# Editing a nanobody against a MarR family regulator

An arginine stands out on one helix of our target, a MarR family transcriptional regulator from Streptomycetaceae. It meets the starting nanobody in two ways, pairing with an aspartate and lying against a tyrosine. Every structure here is predicted, and every verdict on binding is inferred from those structures, not measured.

Target: MPTAEPTPPLPPTSAEAPLNADEAPLLPDDAPLNTVDALVQLSFLVQGVLTATGAAHDLSVIQLRLLGVLRDRQAGMLELGRHLGLDKSSMTGLVGRAEKRGLVRRSPSPHDGRAVLVSLTEEGRRLAEEGAEEITRRLTQATAHLGAEGRAELTRLVGTVLRRVGG

Starting binder: EVQLVESGGGVVQPGGSLRLSCAASGFIIEHYLMSWVRQAPGKGPEWVSSIGGSSGRTMYADSVKGRFTISRDNSKNTLYLQMNSLRPEDTALYYCAKDRFFTDEPIRSSQGTLVTVSS

The predicted pose of the binder on its target:
Amino acid sequence: MPTAEPTPPLPPTSAEAPLNADEAPLLPDDAPLNTVDALVQLSFLVQGVLTATGAAHDLSVIQLRLLGVLRDRQAGMLELGRHLGLDKSSMTGLVGRAEKRGLVRRSPSPHDGRAVLVSLTEEGRRLAEEGAEEITRRLTQATAHLGAEGRAELTRLVGTVLRRVGG
Amino acid sequence: EVQLVESGGGVVQPGGSLRLSCAASGFIIEHYLMSWVRQAPGKGPEWVSSIGGSSGRTMYADSVKGRFTISRDNSKNTLYLQMNSLRPEDTALYYCAKDRFFTDEPIRSSQGTLVTVSS
Repeated sequence: MPTAEPTPPLPPTSAEAPLNADEAPLLPDDAPLNTVDALVQLSFLVQGVLTATGAAHDLSVIQLRLLGVLRDRQAGMLELGRHLGLDKSSMTGLVGRAEKRGLVRRSPSPHDGRAVLVSLTEEGRRLAEEGAEEITRRLTQATAHLGAEGRAELTRLVGTVLRRVGG
Repeated sequence: EVQLVESGGGVVQPGGSLRLSCAASGFIIEHYLMSWVRQAPGKGPEWVSSIGGSSGRTMYADSVKGRFTISRDNSKNTLYLQMNSLRPEDTALYYCAKDRFFTDEPIRSSQGTLVTVSS
């Protein structure tokens, strides 16, 4: 009768601790990464930072993005949907939840009485600002071991990629 | 329209000082994380310093800690970088940046202000 070896427990998820350079290794093993795998793994790291930043304030990443878009404007639902990649029904839900939290407010459009404009409250602005500071801290720490030259080279290469799609 | 206009660069000897300014329009700098970034010839952009929105908390790259001071004047909507004890490796085009962490909108390019530190 085979004895089942106990499966080791999964390590605690990073949901309990913020993802940052102090706590998480980027790569599991010594296997080399190709460029495609490296980009995908980097995107998971960055998304983890954004998720943890939001979770510290009981916000999803899309809620943080809503607040960020509104720092520059009052905006209607259609415009916000274009910025966030959401249809009208999803936008209505997102804005409604943010309004219930006291982070945004709705007002009638002065140019179209059927349209609604969305704007930040003082608290919504404060959370967007705190999120930006936290993202800066966490990503600076996650890249600190590269040194200034390594970070500058990373920034140059990423900038080249972002300016061109394909090529 | 968002616009950032840098000034205050120039040629200075090692050990000298300069104060850079970044006049902002089209948004209120107190509401954003604002940064100074520099780019030396042939190098990628290097983050130098940031100041938090309402918090006013500052952050510095290790290479400039103790020598540079970021500040702002909210009544003039202007960001500053006081640079002391300048070194040849501080030679770069300096520009300010508004954070883009939550939006994908492009930021209008600015000219920056050139700092040259040479004997």

That arginine is R71. Numbering runs sequentially along each chain, without an antibody scheme. Each trial edits the best binder so far, the parent sequence.

## Trial 1: F101L

Binder F101 rests against target A132 and I135. What happens when leucine replaces its ring?

Prediction: By the model, the variant is more likely to bind, and it becomes the parent sequence. L101 keeps both partners. Binder F102 gains contact with target R71, while binder K43 loses its salt bridge to target E149. A smaller hydrophobic side chain may let the loop settle better.

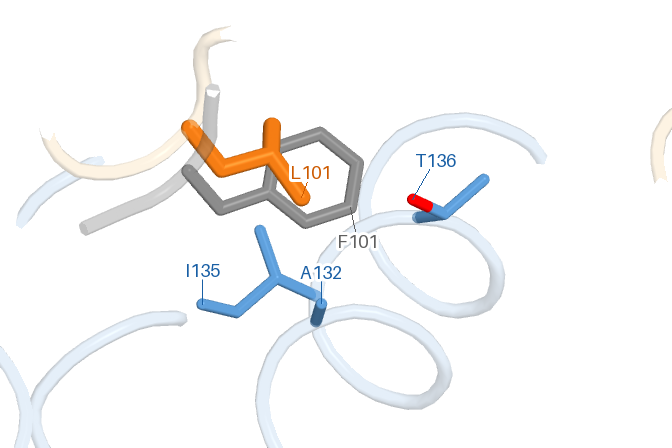
F101L beside target A132, I135 and T136, with the old side chain gray, the new one orange and target residues blue. Throughout, dashed lines are the polar contacts of just the one model drawn; some don't hold up in repeat predictions, and the text doesn't count them.

## Trial 2: I28T, Y32H and S54R

Binder I28 has no lasting contact, Y32 lies against target R71 and D72, and binder S54 hydrogen-bonds to target E129. What do threonine, histidine and arginine, respectively, change?

Prediction: The modelled likelihood of binding is about the same, so the parent sequence stays. H32 hydrogen-bonds to target D72. R54 forms a salt bridge with target E122 but approaches the positive R125, so attraction and repulsion may cancel.

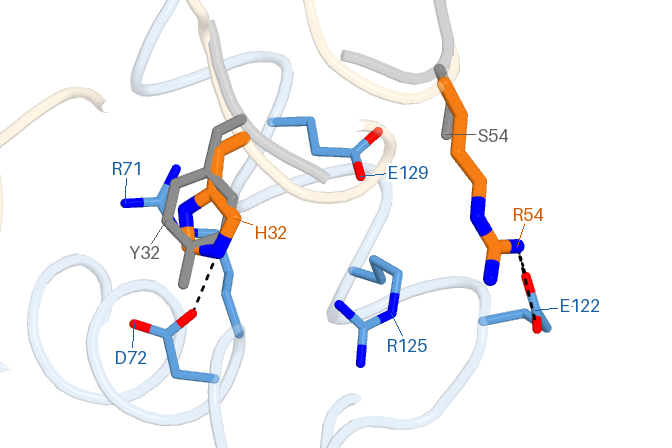
S54R and Y32H with target R71, D72, E122, R125 and E129.

## Trial 3: L101I

Binder L101 touches target A132 and I135. Does switching to its isomer, isoleucine, matter?

Prediction: The model finds binding about equally likely, and leucine stays. I101 touches the same pair, although binder F102 loses target R71. The patch appears to accept either aliphatic shape.

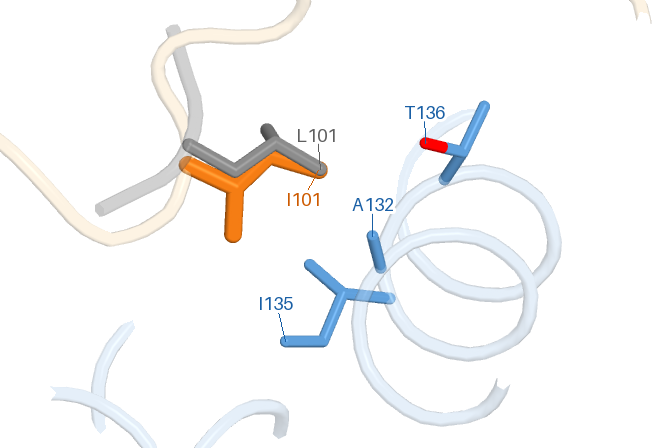
L101I with target A132, I135 and T136.

## Trial 4: L101N

What if asparagine, similar in size but polar, takes leucine's place against target A132 and I135?

Prediction: Binding becomes far less likely, by the model. No reliable pose emerges, so new contacts cannot be read. An amide probably pays to shed water beside side chains that offer no hydrogen bonds.

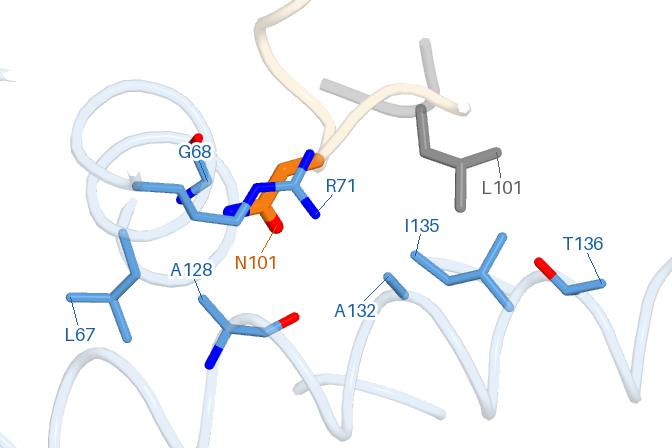
L101N laid onto the parent's pose, near target A128, A132, I135 and T136.

## Trial 5: Y32H

Binder Y32 leans on target R71 and D72. What does histidine do here on its own?

Prediction: The variant is about as likely to bind in the model, and tyrosine remains. H32 hydrogen-bonds to both residues but stops packing against D72, perhaps an even trade.

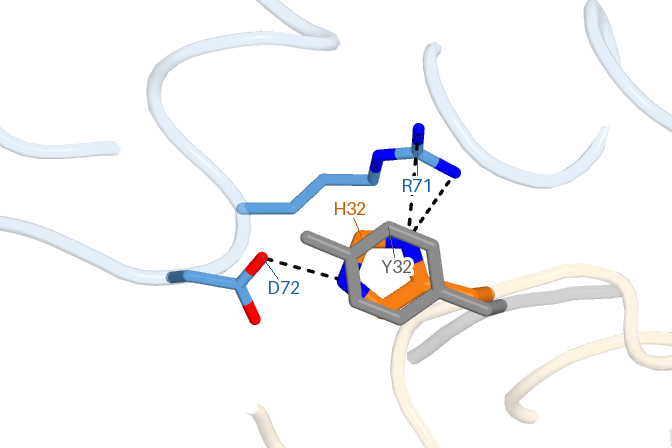
Y32H with target R71 and D72.

## Trial 6: F102D

Binder F102 sits among target L64, G68, R71, A132 and I135. How does aspartate fare near that arginine?

Prediction: The model makes this variant far less likely to bind and cannot place it with confidence. Any attraction to arginine probably fails to repay losing the ring and burying a charge among mostly nonpolar residues.

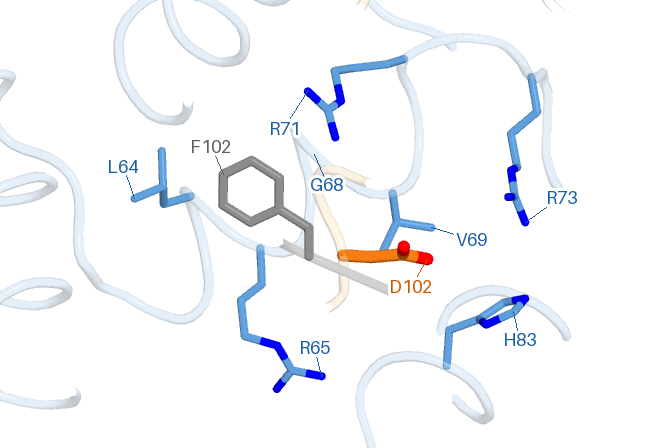
F102D laid onto the parent's pose, near target L64, R65, G68 and R71.

## Trial 7: F102W

The same phenylalanine spans the space from target L64 to I135. What about the larger tryptophan?

Prediction: It leaves the nanobody less likely to bind, by the model. W102 reaches target L50 and R65 but gives up R71 and A132, suggesting that the bulkier ring must sit differently.

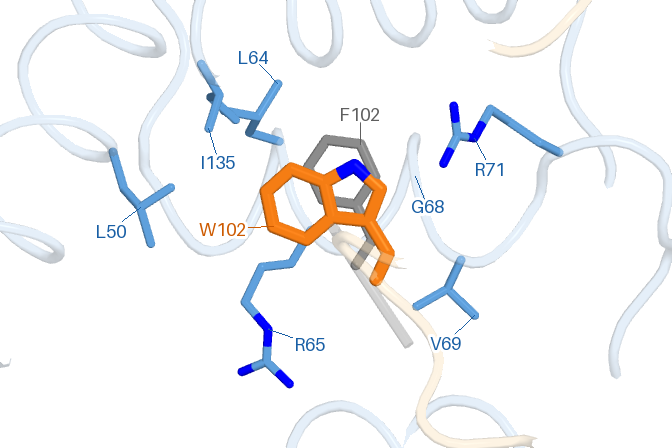
F102W with target L50, L64, R65, G68, R71 and I135.

## Trial 8: L101E

Return to binder L101, against target A132 and I135. What follows from putting glutamate there?

Prediction: The computed chance of binding falls sharply, and no dependable pose is found. As with asparagine, a polar group seems ill suited to this hydrophobic patch.

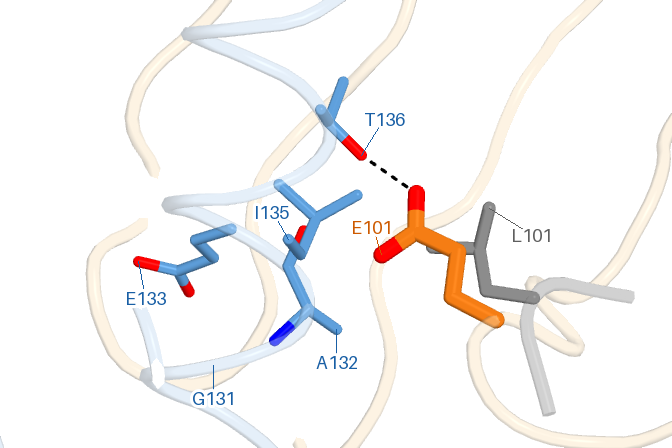
L101E with target A132, E133 and I135.

## Trial 9: L33I, M59L and L101R

Binder L33 contacts target E133 and T136, binder M59 grazes that threonine, and binder L101 meets target A132 and I135. How do isoleucine, leucine and arginine, respectively, perform together?

Prediction: This combination is far less likely to bind, by the model, and has no trustworthy pose. R101 is the natural suspect, given the other polar residues tried there, but the trial cannot separate the edits.

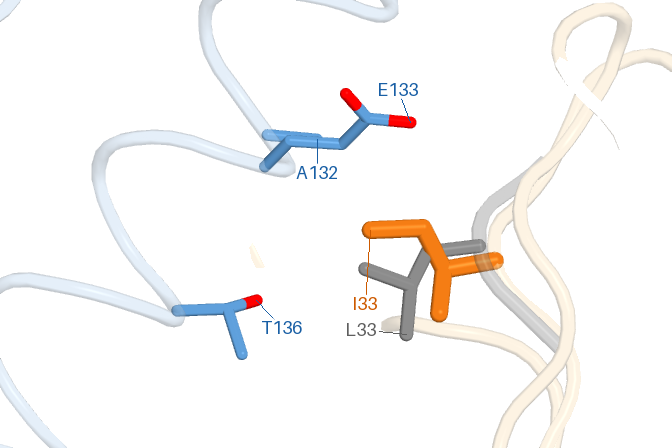
L33I with target A132, E133 and T136.

## Trial 10: L33K

Binder L33 lies against target T136 and the acidic E133. What would a positive lysine do?

Prediction: Modelled binding is far less likely, with no convincing placement. The position may need compact nonpolar packing, and a nearby glutamate does not guarantee a salt bridge.

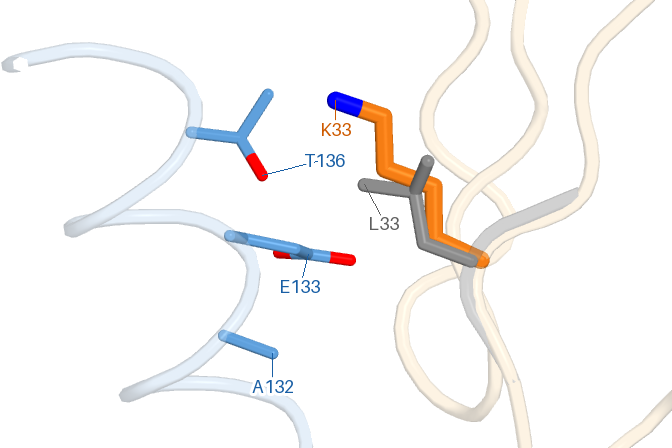
L33K with target A132, E133 and T136.

## Trial 11: H31Q

Binder H31 both touches and hydrogen-bonds to target R125. How does glutamine compare?

Prediction: The model judges it less likely to bind. Q31 still touches R125, but the hydrogen bond is gone, and binder F102 loses target R71 and A132. These losses seem to outweigh gains elsewhere, including a salt bridge from binder K98 to target D72.

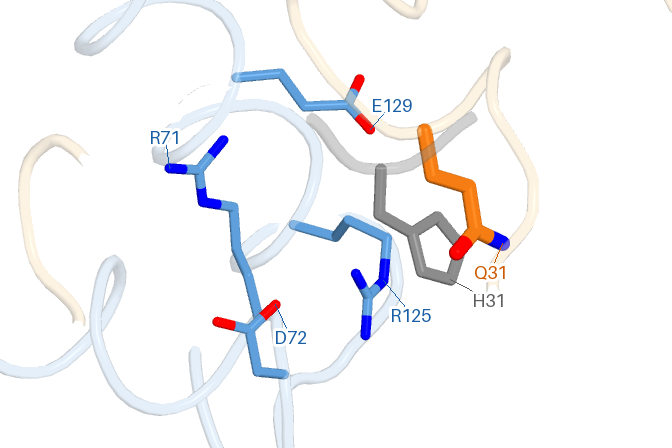
H31Q with target R71, D72, R125 and E129.

## Trial 12: I28T, Y32H and D104P

Binder I28 and D104 lack steady partners, while Y32 meets target R71 and D72. What happens when proline at 104 accompanies threonine at 28 and histidine at 32?

Prediction: Together they make binding less likely in the model. H32 hydrogen-bonds to target D72, T28 and P104 find no lasting partner, and binder H31 loses its hydrogen bond to target R125. Proline may constrain the loop carrying binder L101 and F102, though no trial isolates it.

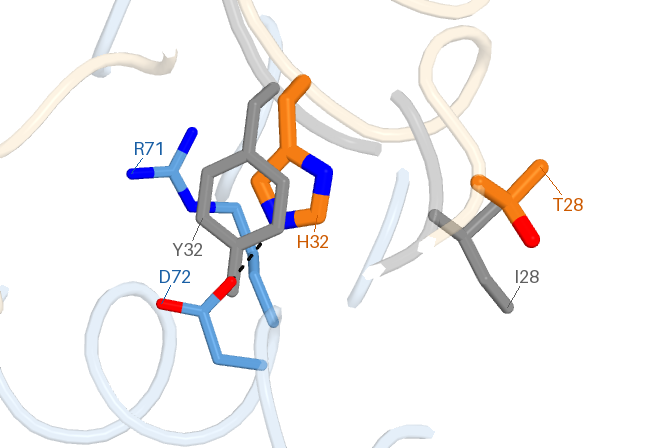
Y32H and I28T with target R71 and D72.

## Trial 13: G52K

Binder G52 only brushes target E133. What comes of giving it a lysine side chain?

Prediction: By the model, the result is far less likely to bind. K52 does form a salt bridge with E133, but binder L33 and S55 lose their contacts with that glutamate, and binder F102 loses target R71. The long side chain probably crowds its neighbours.

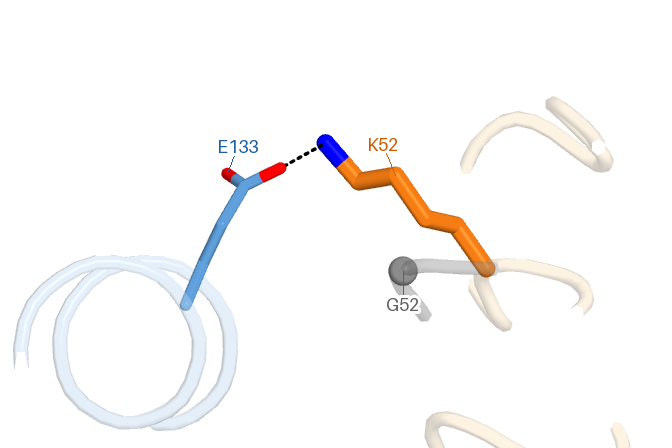
G52K with target E133.

## Trial 14: G56S

Binder G56 makes no consistent contact with the target. Does serine change anything?

Prediction: Binding is more likely, by the model, and G56S joins the parent sequence. S56 has no steady partner either, but hydrogen bonds appear from binder H31 to target E129 and from binder E105 to target H83. The effect may be indirect, since contacts at position 56 do not explain it.

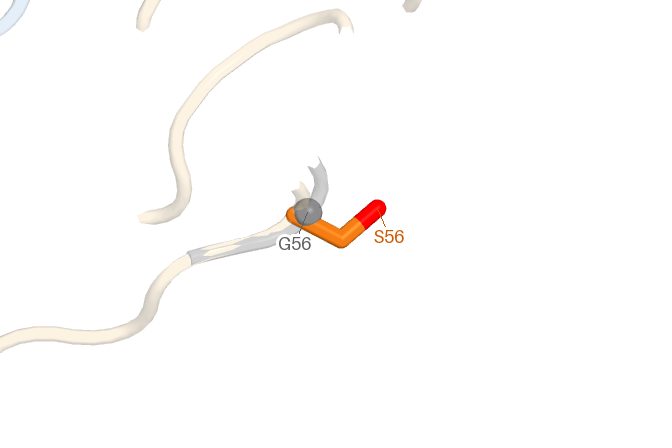
G56S, with no target residue near enough to draw.

## Trial 15: I28N, I29F and G53A

Binder I28 and I29 have no regular partners, and G53 skims target E129 and E133. What do asparagine, phenylalanine and alanine, respectively, bring?

Prediction: The model rates this variant more likely to bind, and all three edits are kept. N28 hydrogen-bonds to the backbone of target R71 and, through its own backbone, to target D72. A53 rests on target E129, while F29 has no steady contact. Binder H31 gains bonds to target R71 but loses its bond to E129, and binder L33 and S55 each give up a contact. Closer engagement of R71 may explain the gain, but no single edit can take credit.

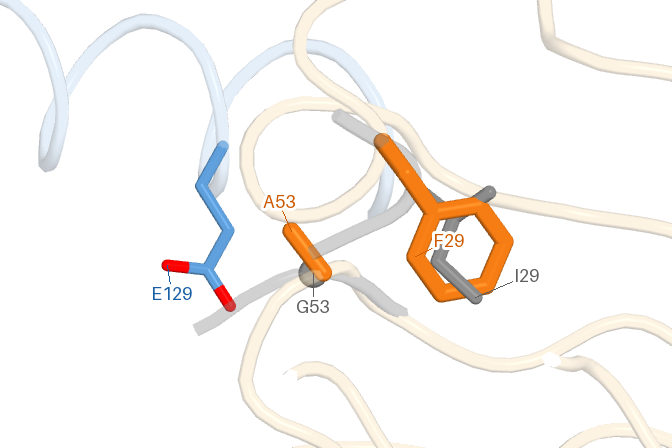
G53A and I29F with target E129.

## The resulting design

The best design carries I28N, I29F, G53A, G56S and F101L. By the model, it is far more likely to bind than the start, and its interface is confidently predicted. Here binder S56 does hydrogen-bond to target E129 and E133.

Final binder: EVQLVESGGGVVQPGGSLRLSCAASGFNFEHYLMSWVRQAPGKGPEWVSSIGASSSRTMYADSVKGRFTISRDNSKNTLYLQMNSLRPEDTALYYCAKDRLFTDEPIRSSQGTLVTVSS

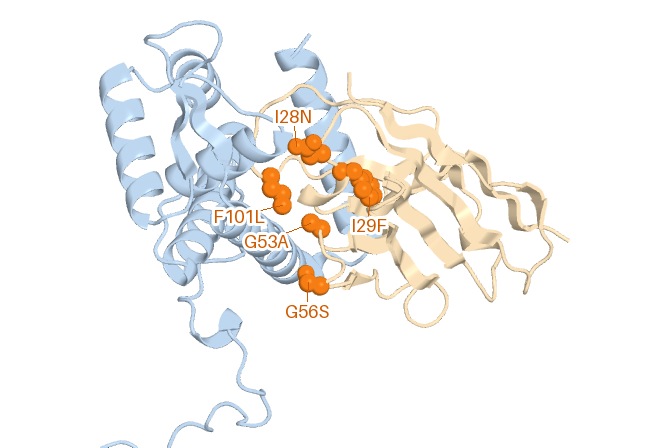
The whole final complex, with the target pale blue, the binder pale orange and side chains that differ from the start as orange spheres.

## What does this target want from a binder?

The predictions favor a hydrophobic centre: leucine or isoleucine at binder 101 against target A132 and I135, phenylalanine at 102 reaching across to target L64 and G68, and leucine at 33 beside target E133.

Around it, they favor polar contacts with target R71, D72 and E129. On the binder, histidine is preferred to glutamine at 31, and tyrosine or histidine serves at 32. Serine suits 56, while N28, F29 and A53 are supported only as a group.

They disfavor polar or charged replacements in the centre, tryptophan at 102, lysine in place of G52 and possibly proline at 104. A new salt bridge alone is no assurance of better predicted binding, especially when neighbouring contacts are lost.